Editing a minibinder against a DUF1573 domain-containing protein

The target is a DUF1573 domain-containing protein from Bacteroides.

Target sequence: MQNTKTSDICFTDTLHNFGTIPLSQPIDSFDFKFTNCGQKKLVILGVEVSCRCTKVYYSHAPIEPDKESFIRVIYDARGHQPEYFNKSIKVISNAKKDIVTLKISGNLQ

Starting binder: HERRFTLYISAKYKDDIIEILYDFAKKKGPIIVTLNVRDPKFIEKLKKRFEKVGGKIRVILLEEEELPPQ

The two are predicted to dock like this:
């Protein structure tokens, strides 16, 4: 039996559909809320995005057990043509589940 | 092959970050960390911590003009 304590990351949602985003104003954002559902401090170490149209912001401070935070994702498709999109954001942390994939989708028209 | 992280560290949390990075590298293997901090005491403490694990971390310092704004 191991007595190792870990930090863990629990997202409320890992998928977000923006629906229709007008091409005339092709910018939208969503906050993926999460808690540190583990026993040790949690730090978001980095993110990896599939598209430069996806900007990601998050707190660099350690998150205590049972405290919440968020990953802010901004979809910015200025200059893009109409499209259905599905973009991935990999969130890397010191949690036991060290990689969580978030996804945004929508229809740019 | 090594995981690479760019960290924006507040002075308030420096010690926490050292322990977190150490624990992560111990469990997940070598990492390369690029820091936005030019605090010599912090960098020395971080390197000293990682000497005890046989060099499982490499620290690369970002110059301020190389950091993206956040």
């Amino acid at each position: 039996m191991q007595n190792t304590k870990t930090s863990d990351i629990c997202f409320t949602d890992t998928l977000h559909n923006f629906g229709t985003i007008p091409l005339s104003q092709p910018i939208d954002s969503f906050d993926f809320k999460f808690t540190n559902c583990g026993q040790k401090k949690l730090v978001i170490l980095g993110v990896e995005v599939s598209c430069r149209c996806t900007k990601v912001y998050y707190s660099h401070a350690p998150i205590e057990p049972d405290k919440e935070s968020f990953i802010r994702v901004i979809y910015d498709a200025r200059g893009h043509q109409p499209e259905y999109f599905n973009k991935s954001i990999k969130v890397i942390s010191n949690a036991k589940k060290d990689i969580v994939t978030l996804k945004i989708s929508g229809n740019l028209q | 092959h090594e995981r690479r992280f760019t960290l924006y560290i507040s002075a308030k949390y420096k010690d926490d970050i050292i322990e977190i990075l150490y624990d992560f590298a111990k469990k997940k293997g070598p990492i390369i960390v690029t820091l936005n901090v030019r605090d010599p005491k912090f960098i020395e403490k971080l390197k000293k911590r990682f000497e005890k694990v046989g060099g499982k971390i490499r620290v690369i310092l970002l110059e301020e003009e190389e950091l993206p704004p956040q």

All structures and binding outcomes here are predictions from modeled complexes, not measurements.

Round 1. A colleague thinks that Leu21→Arg with Gln70→Met binds more poorly than the parent sequence, meaning the best binder so far. Is that true?

Prediction: Yes, far more poorly, and the edits are dropped. In the parent, Leu21 of the binder's helix grazes target Leu45, and Gln70 at the tail grazes target Val56 and Tyr57. The variant cannot be placed reliably on the target. A charge near hydrophobic Leu45 may be the trouble, but the edits are not tested separately.

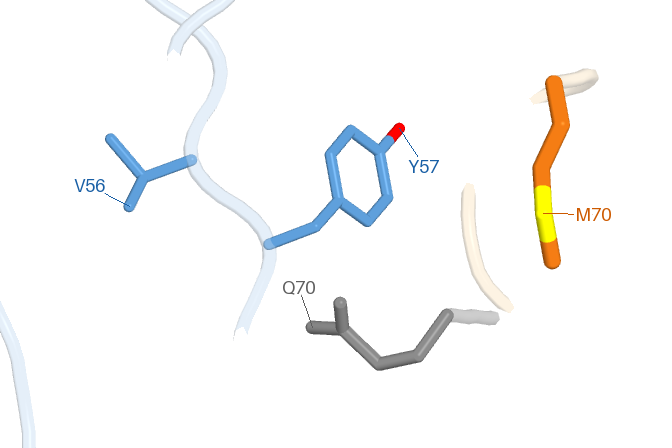
Gln70→Met overlaid on the parent's pose, with the old side chain gray, the new one orange, and target Val56 and Tyr57 blue. Throughout, dashed lines are the polar contacts of just the one model drawn; the text goes by what most predictions agree on, which may be fewer bonds.

Round 2. Do Phe5→Met, Leu7→Glu and Phe24→Met together compromise binding?

Prediction: Yes, severely, so the parent stays. Phe5 and Leu7 on the binder's first strand and Phe24 on its helix all rest against target Leu45, with Phe5 also reaching target Ile92. No convincing complex emerges after the edits, plausibly because this hydrophobic cluster is disrupted.

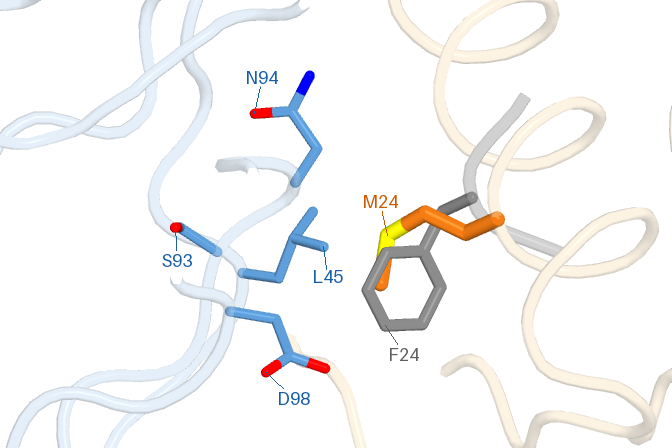
Phe24→Met with target Leu45, Ser93, Asn94 and Asp98.

Round 3. Is Thr6→Val deleterious to binding?

Prediction: No, it is neutral, and it is not kept. This first-strand threonine only brushes target Leu45, and the similarly sized valine only brushes target Leu45 and His60. Such light contact probably leaves little to gain or lose.

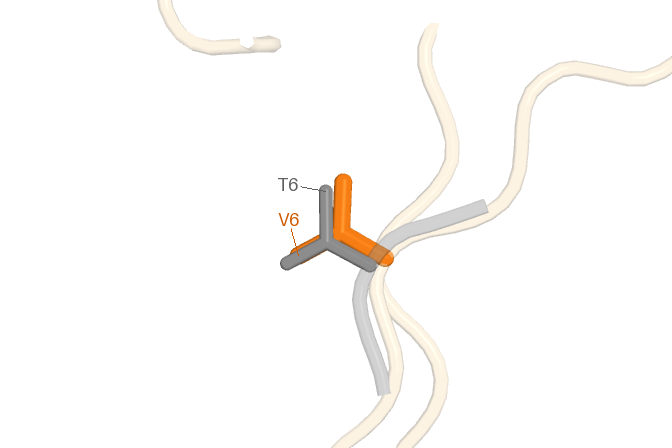
Thr6→Val, with no target residue close enough to draw.

Round 4. A quick check on Tyr8→Lys with Asp16→Ser: gain, loss, or wash?

Prediction: Loss, and the parent stands. On the first strand, lysine lies against target His60 as tyrosine does. On the helix, Asp16's packing and salt bridge with target Lys41 give way to a hydrogen bond from serine. The cost could come from that reduced packing or from the new charge beside His60.

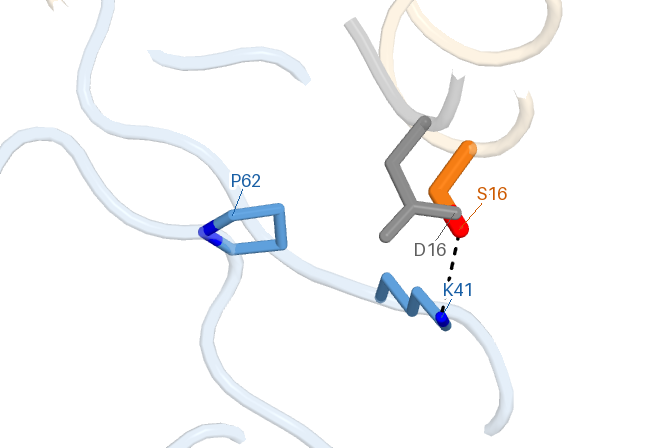
Asp16→Ser with target Lys41 and Pro62.

Round 5. Can a variant with Phe5→Ile and Phe24→Asn out-bind the parent sequence?

Prediction: No, it falls short and is set aside. The parent's rings cover target Leu45 and, in Phe5's case, Ile92, whereas the variant finds no dependable position. A smaller residue on the strand and a polar one on the helix may cover this greasy patch less well.

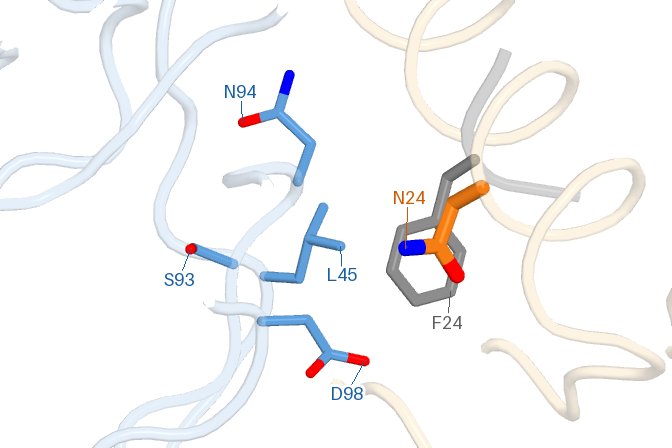
Phe24→Asn with target Leu45, Ser93, Asn94 and Asp98.

Round 6. Would Tyr13→Lys with Ile17→Thr leave binding unaffected?

Prediction: No, binding drops sharply, and neither edit is kept. From the parent's helix, Tyr13 leans on target Ala61 and Pro62, and Ile17 on target Val43. The variant's placement is uncertain. These nonpolar loop residues presumably offer little to charged or polar replacements.

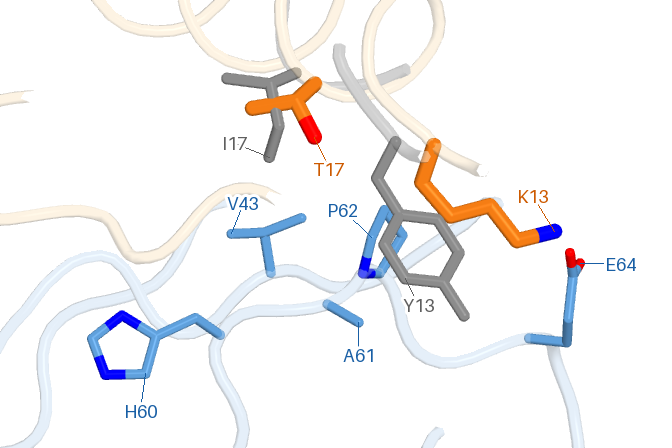
Tyr13→Lys and Ile17→Thr with target Val43, His60, Ala61 and Pro62.

Round 7. A colleague expects Leu7→Glu alone to bind more poorly than the parent sequence. Do you agree?

Prediction: Yes, it is weaker and is discarded. Leu7 sits against target Leu45, and with glutamate there the model settles on no clear complex. This edit is enough to do harm without its round 2 partners, probably because burying a carboxylate against leucine is costly.

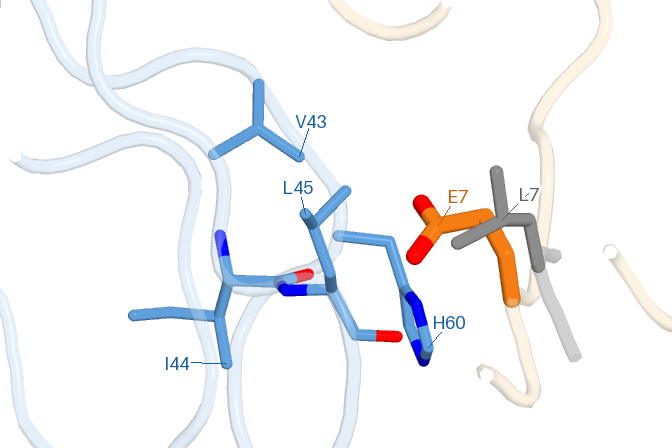
Leu7→Glu with target Val43, Ile44, Leu45 and His60.

Round 8. Does Phe24→Tyr compromise binding?

Prediction: No, it strengthens binding and enters the parent sequence. Tyrosine keeps the ring against target Leu45 and adds a hydrogen bond to target Asp98. A ring with a polar tip seems to suit this border between hydrophobic and polar surface.

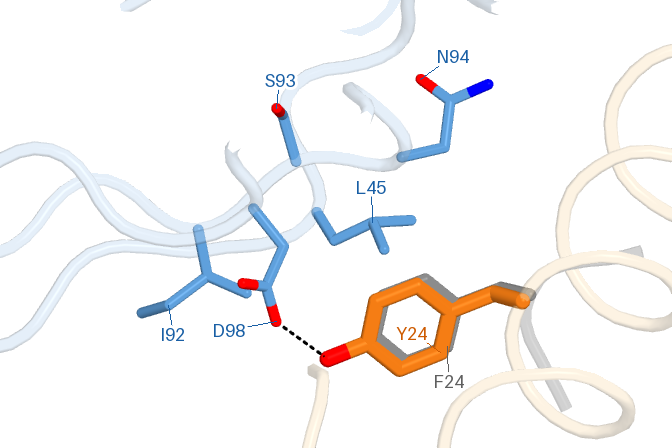
Phe24→Tyr with target Leu45, Ile92, Asn94 and Asp98.

Round 9. Is Ile31→Phe with Glu65→Lys deleterious?

Prediction: No, the pair is advantageous, and both carry forward. These positions, on the binder's second and fourth strands, make no lasting target contact before or after. Binder Tyr24 now also packs against target Asp98, so the effect may be indirect, and neither edit can be singled out.

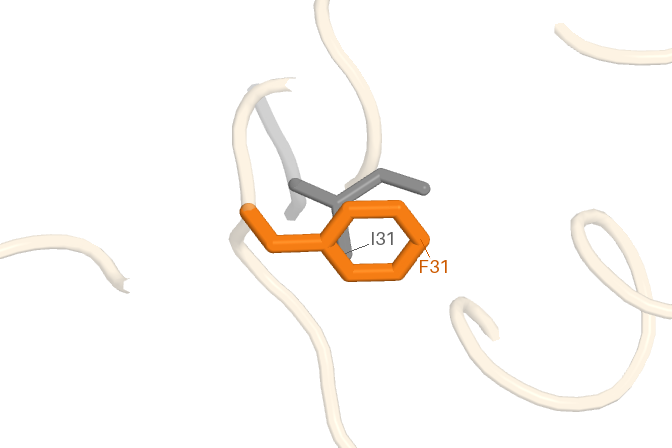
Ile31→Phe, with no target residue near enough to show.

Round 10. Tyr8→Pro with Gly54→Asn: gain, loss, or wash?

Prediction: Gain, and both join the parent. Proline takes over tyrosine's contact with target His60, while binder loop position 54 stays off the interface. Proline might help by stiffening the backbone, but the contacts do not explain the gain.

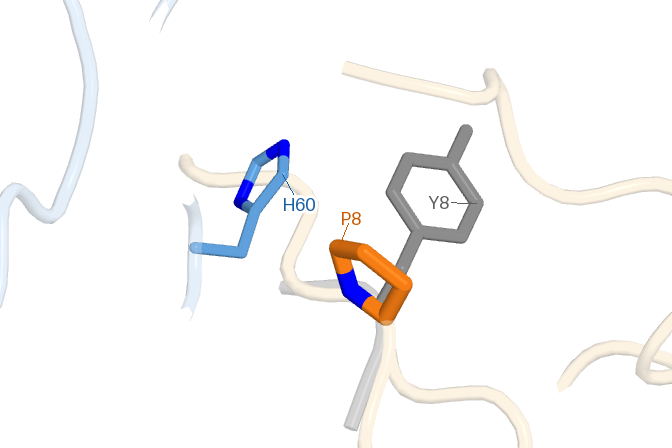
Tyr8→Pro with target His60.

Round 11. Can His1→Gly, Lys27→Glu and Glu66→Lys together out-bind the parent sequence?

Prediction: No, the variant falls short, and the parent remains. The sites lie at the binder's N-terminus, on its helix and on its fourth strand. None engages the target steadily in either form, so the contacts leave the loss unexplained.

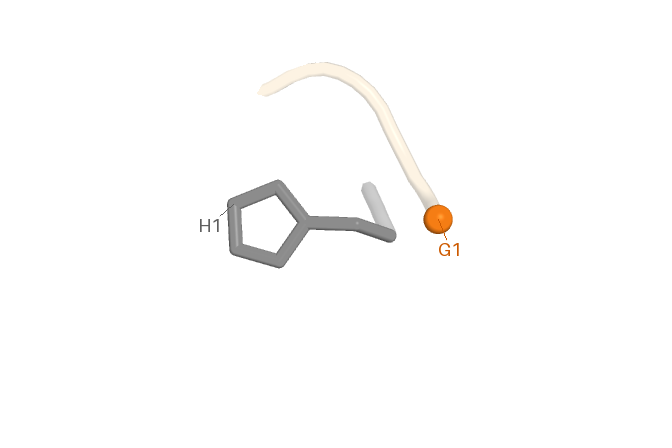
His1→Gly, with no target residue within drawing range.

Round 12. Is it true that Lys27→Glu alone leaves binding unaffected?

Prediction: No, binding falls steeply, and the edit is rejected. Neither side chain holds a target contact, yet binder Ile17 loses its packing against target Val43. The charge reversal may shift how the helix sits. The milder loss in round 11 suggests that the accompanying edits partly offset it.

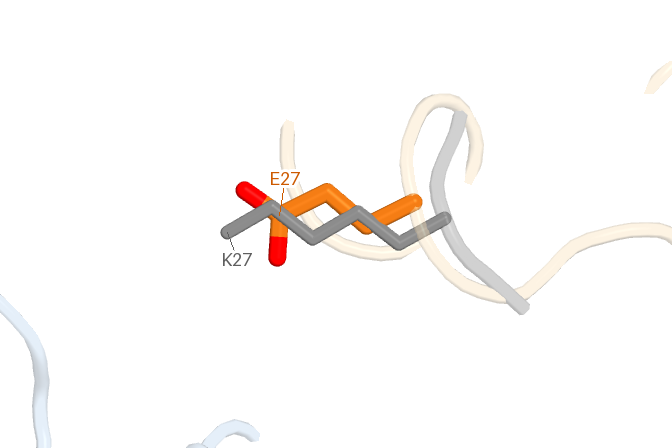
Lys27→Glu, with no target residue close enough to draw.

Round 13. A colleague suspects that Asp39→Asn, Lys48→Phe and Val53→Lys together weaken binding. What is your opinion?

Prediction: The variant binds more strongly and becomes the parent sequence. Old and new residues alike, on the binder's second and third strands, lack steady target contacts. Elsewhere, binder Ile17 gains contact with target Pro62, and binder Tyr24 trades its hydrogen bond and packing with target Asp98 for packing against target Asn94. The helix may be settling differently, though which edit is responsible is unknown.

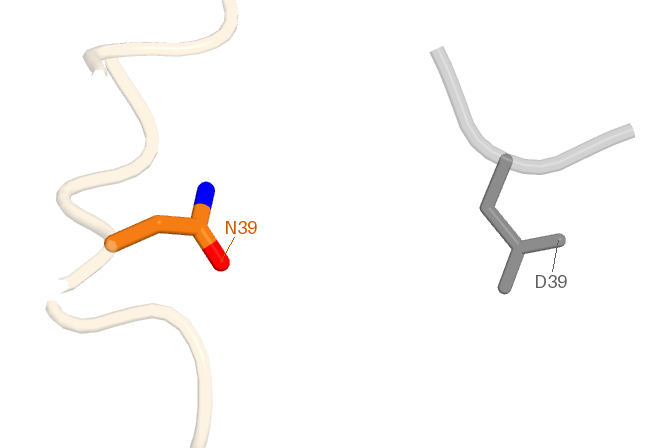
Asp39→Asn, with the old binder overlaid on the new pose and no target residue near enough to show.

Round 14. Do Tyr13→Ile, Ile17→Lys and Ile20→Thr compromise binding?

Prediction: Yes, greatly, and all are dropped. In the parent these successive helix turns cover target Val43, Ala61, Pro62 and Asn94, but the variant has no trustworthy bound arrangement. As in round 6, making this face more polar probably spoils its fit to a largely nonpolar surface.

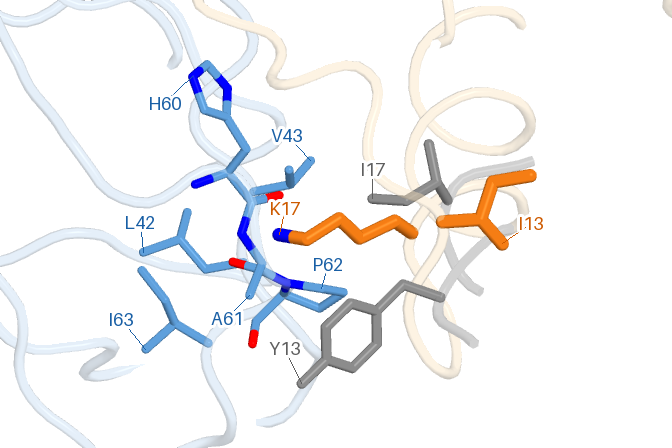
Tyr13→Ile and Ile17→Lys overlaid on the parent's pose, with target Val43, His60, Ala61 and Pro62.

Round 15. Is the combination of Phe5→Tyr, Pro8→Glu and Lys28→Arg deleterious?

Prediction: Yes, and the parent is retained. Tyr5 still meets target Leu45 and Ile92. Glu8 stays against target His60 and adds a backbone hydrogen bond to it, and binder Ile9 now packs there too. On the helix, Arg28 keeps the salt bridge to target Asp98 but loses lysine's packing. Binder Arg3 also loses a salt bridge to target Glu48, and binder Ile20 its contact with target Val43. The losses apparently outweigh the additions, with no single edit clearly to blame.

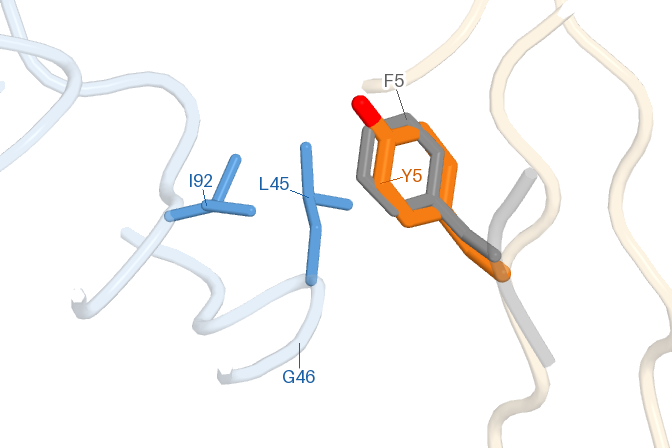
Phe5→Tyr with target Leu45, Gly46 and Ile92.

Round 16. A quick check on Ile20→Glu: gain, loss, or wash?

Prediction: A large loss, so isoleucine stays. Ile20 nestles against target Val43, Pro62 and Asn94. Glutamate forms a salt bridge with target Lys40, hydrogen-bonds to Asn94 and touches target Lys41 and Val43, but it leaves Pro62, and binder Ile17 comes away from Val43. The new polar contacts likely fail to repay the cost of stripping water from a charge and loosening hydrophobic packing.

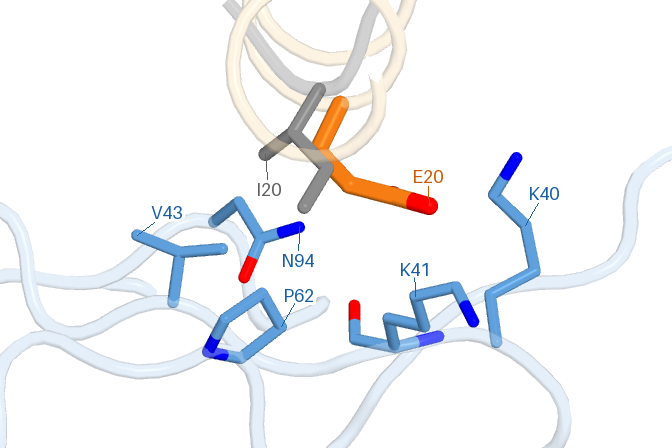
Ile20→Glu with target Lys40, Lys41, Val43, Pro62 and Asn94.

Round 17. Can a variant with Phe5→Trp, Leu7→Val and Leu21→Thr out-bind the parent sequence?

Prediction: No, it falls far short and is discarded. The original residues gather around target Leu45, Leu21 only lightly, and their replacements yield no reliable complex. Tryptophan and valine are still hydrophobic, so shape may matter here, although the polar threonine could also be responsible.

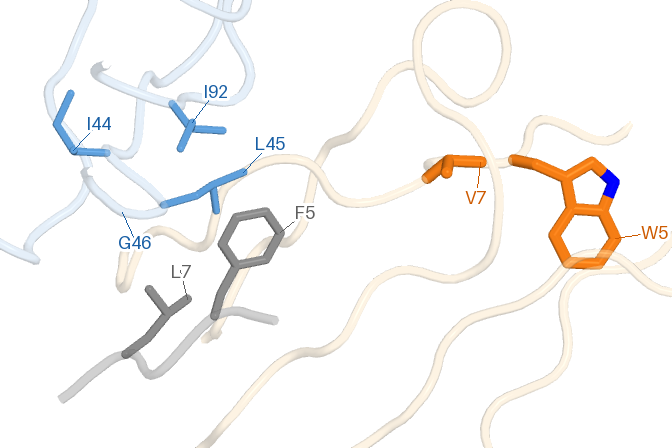
Phe5→Trp and Leu7→Val overlaid on the parent's pose, with target Ile44, Leu45, Gly46 and Ile92.

Round 18. Would Arg3→Lys leave binding unaffected?

Prediction: Yes, essentially, and the parent is unchanged. From a binder loop, Arg3 forms a salt bridge with target Glu48 and rests on target Ile92, while lysine holds no steady contact. These interactions seem to add little, perhaps because water competes for the charges.

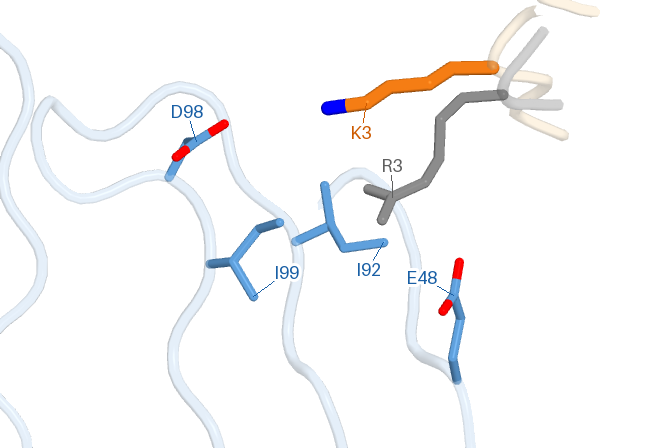
Arg3→Lys with target Glu48, Ile92, Asp98 and Ile99.

Round 19. A colleague thinks Asp16→Trp binds more poorly than the parent sequence. Is that so?

Prediction: No, binding is comparable, and the edit is not adopted. Tryptophan gives up the salt bridge to target Lys41 but lies against target Lys41, Val43 and Pro62. Binder Tyr24 gains packing with target Ile92 and a hydrogen bond to target Asp98. Against that, binder Tyr13, Ile17 and Ile20 lose target Ala61, Pro62 and Val43 respectively, and binder Arg3 nears the like charge of target Lys90. The changes appear to cancel.

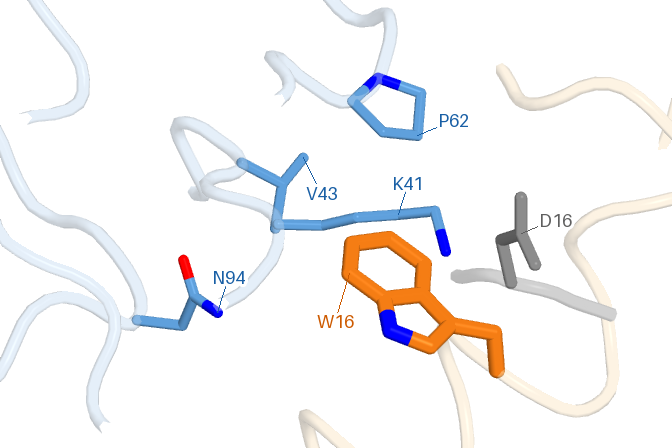
Asp16→Trp with target Lys41, Val43, Pro62 and Asn94.

The best design overall comes from round 13 and is predicted to bind far better than the start. It carries Tyr8→Pro, Phe24→Tyr, Ile31→Phe, Asp39→Asn, Lys48→Phe, Val53→Lys, Gly54→Asn and Glu65→Lys.

Final binder: HERRFTLPISAKYKDDIIEILYDYAKKKGPFIVTLNVRNPKFIEKLKFRFEKKNGKIRVILLEEKELPPQ

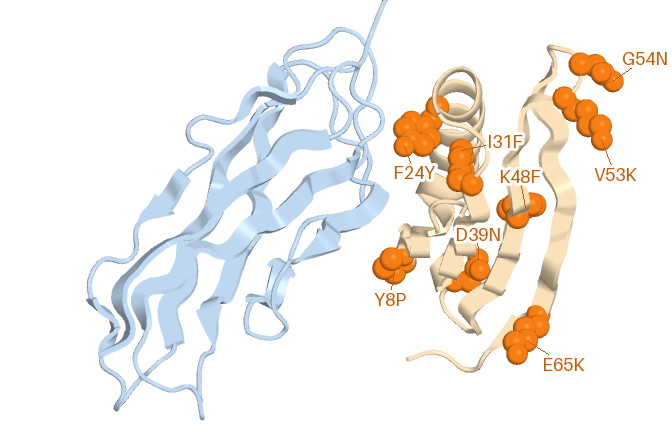
The final complex, with the target pale blue, the binder pale orange and the side chains that differ from the start as orange spheres.

The predictions favor a binder that covers two hydrophobic areas of this target. Around target Leu45 and Ile92, they favor binder Phe5, Leu7 and an aromatic residue at 24, preferably tyrosine. Across target Val43, Ala61 and Pro62, they favor a helix face of aromatic Tyr13 and aliphatic Ile17 and Ile20, with Pro8 nearby against target His60.

Around this core, binder Asp16, Asp23 and Lys28 pair with target Lys41, Lys40 and Asp98 respectively, and binder Arg3 with target Glu48. The bridge at position 3 appears dispensable, and the one at 16 can be traded for bulky packing. The predictions argue against glutamate at binder positions 7, 20 and 27, and against combinations that reshape the hydrophobic core or make it more polar. They also reward some sets of edits away from the interface, so those positions deserve attention even when contacts cannot say why.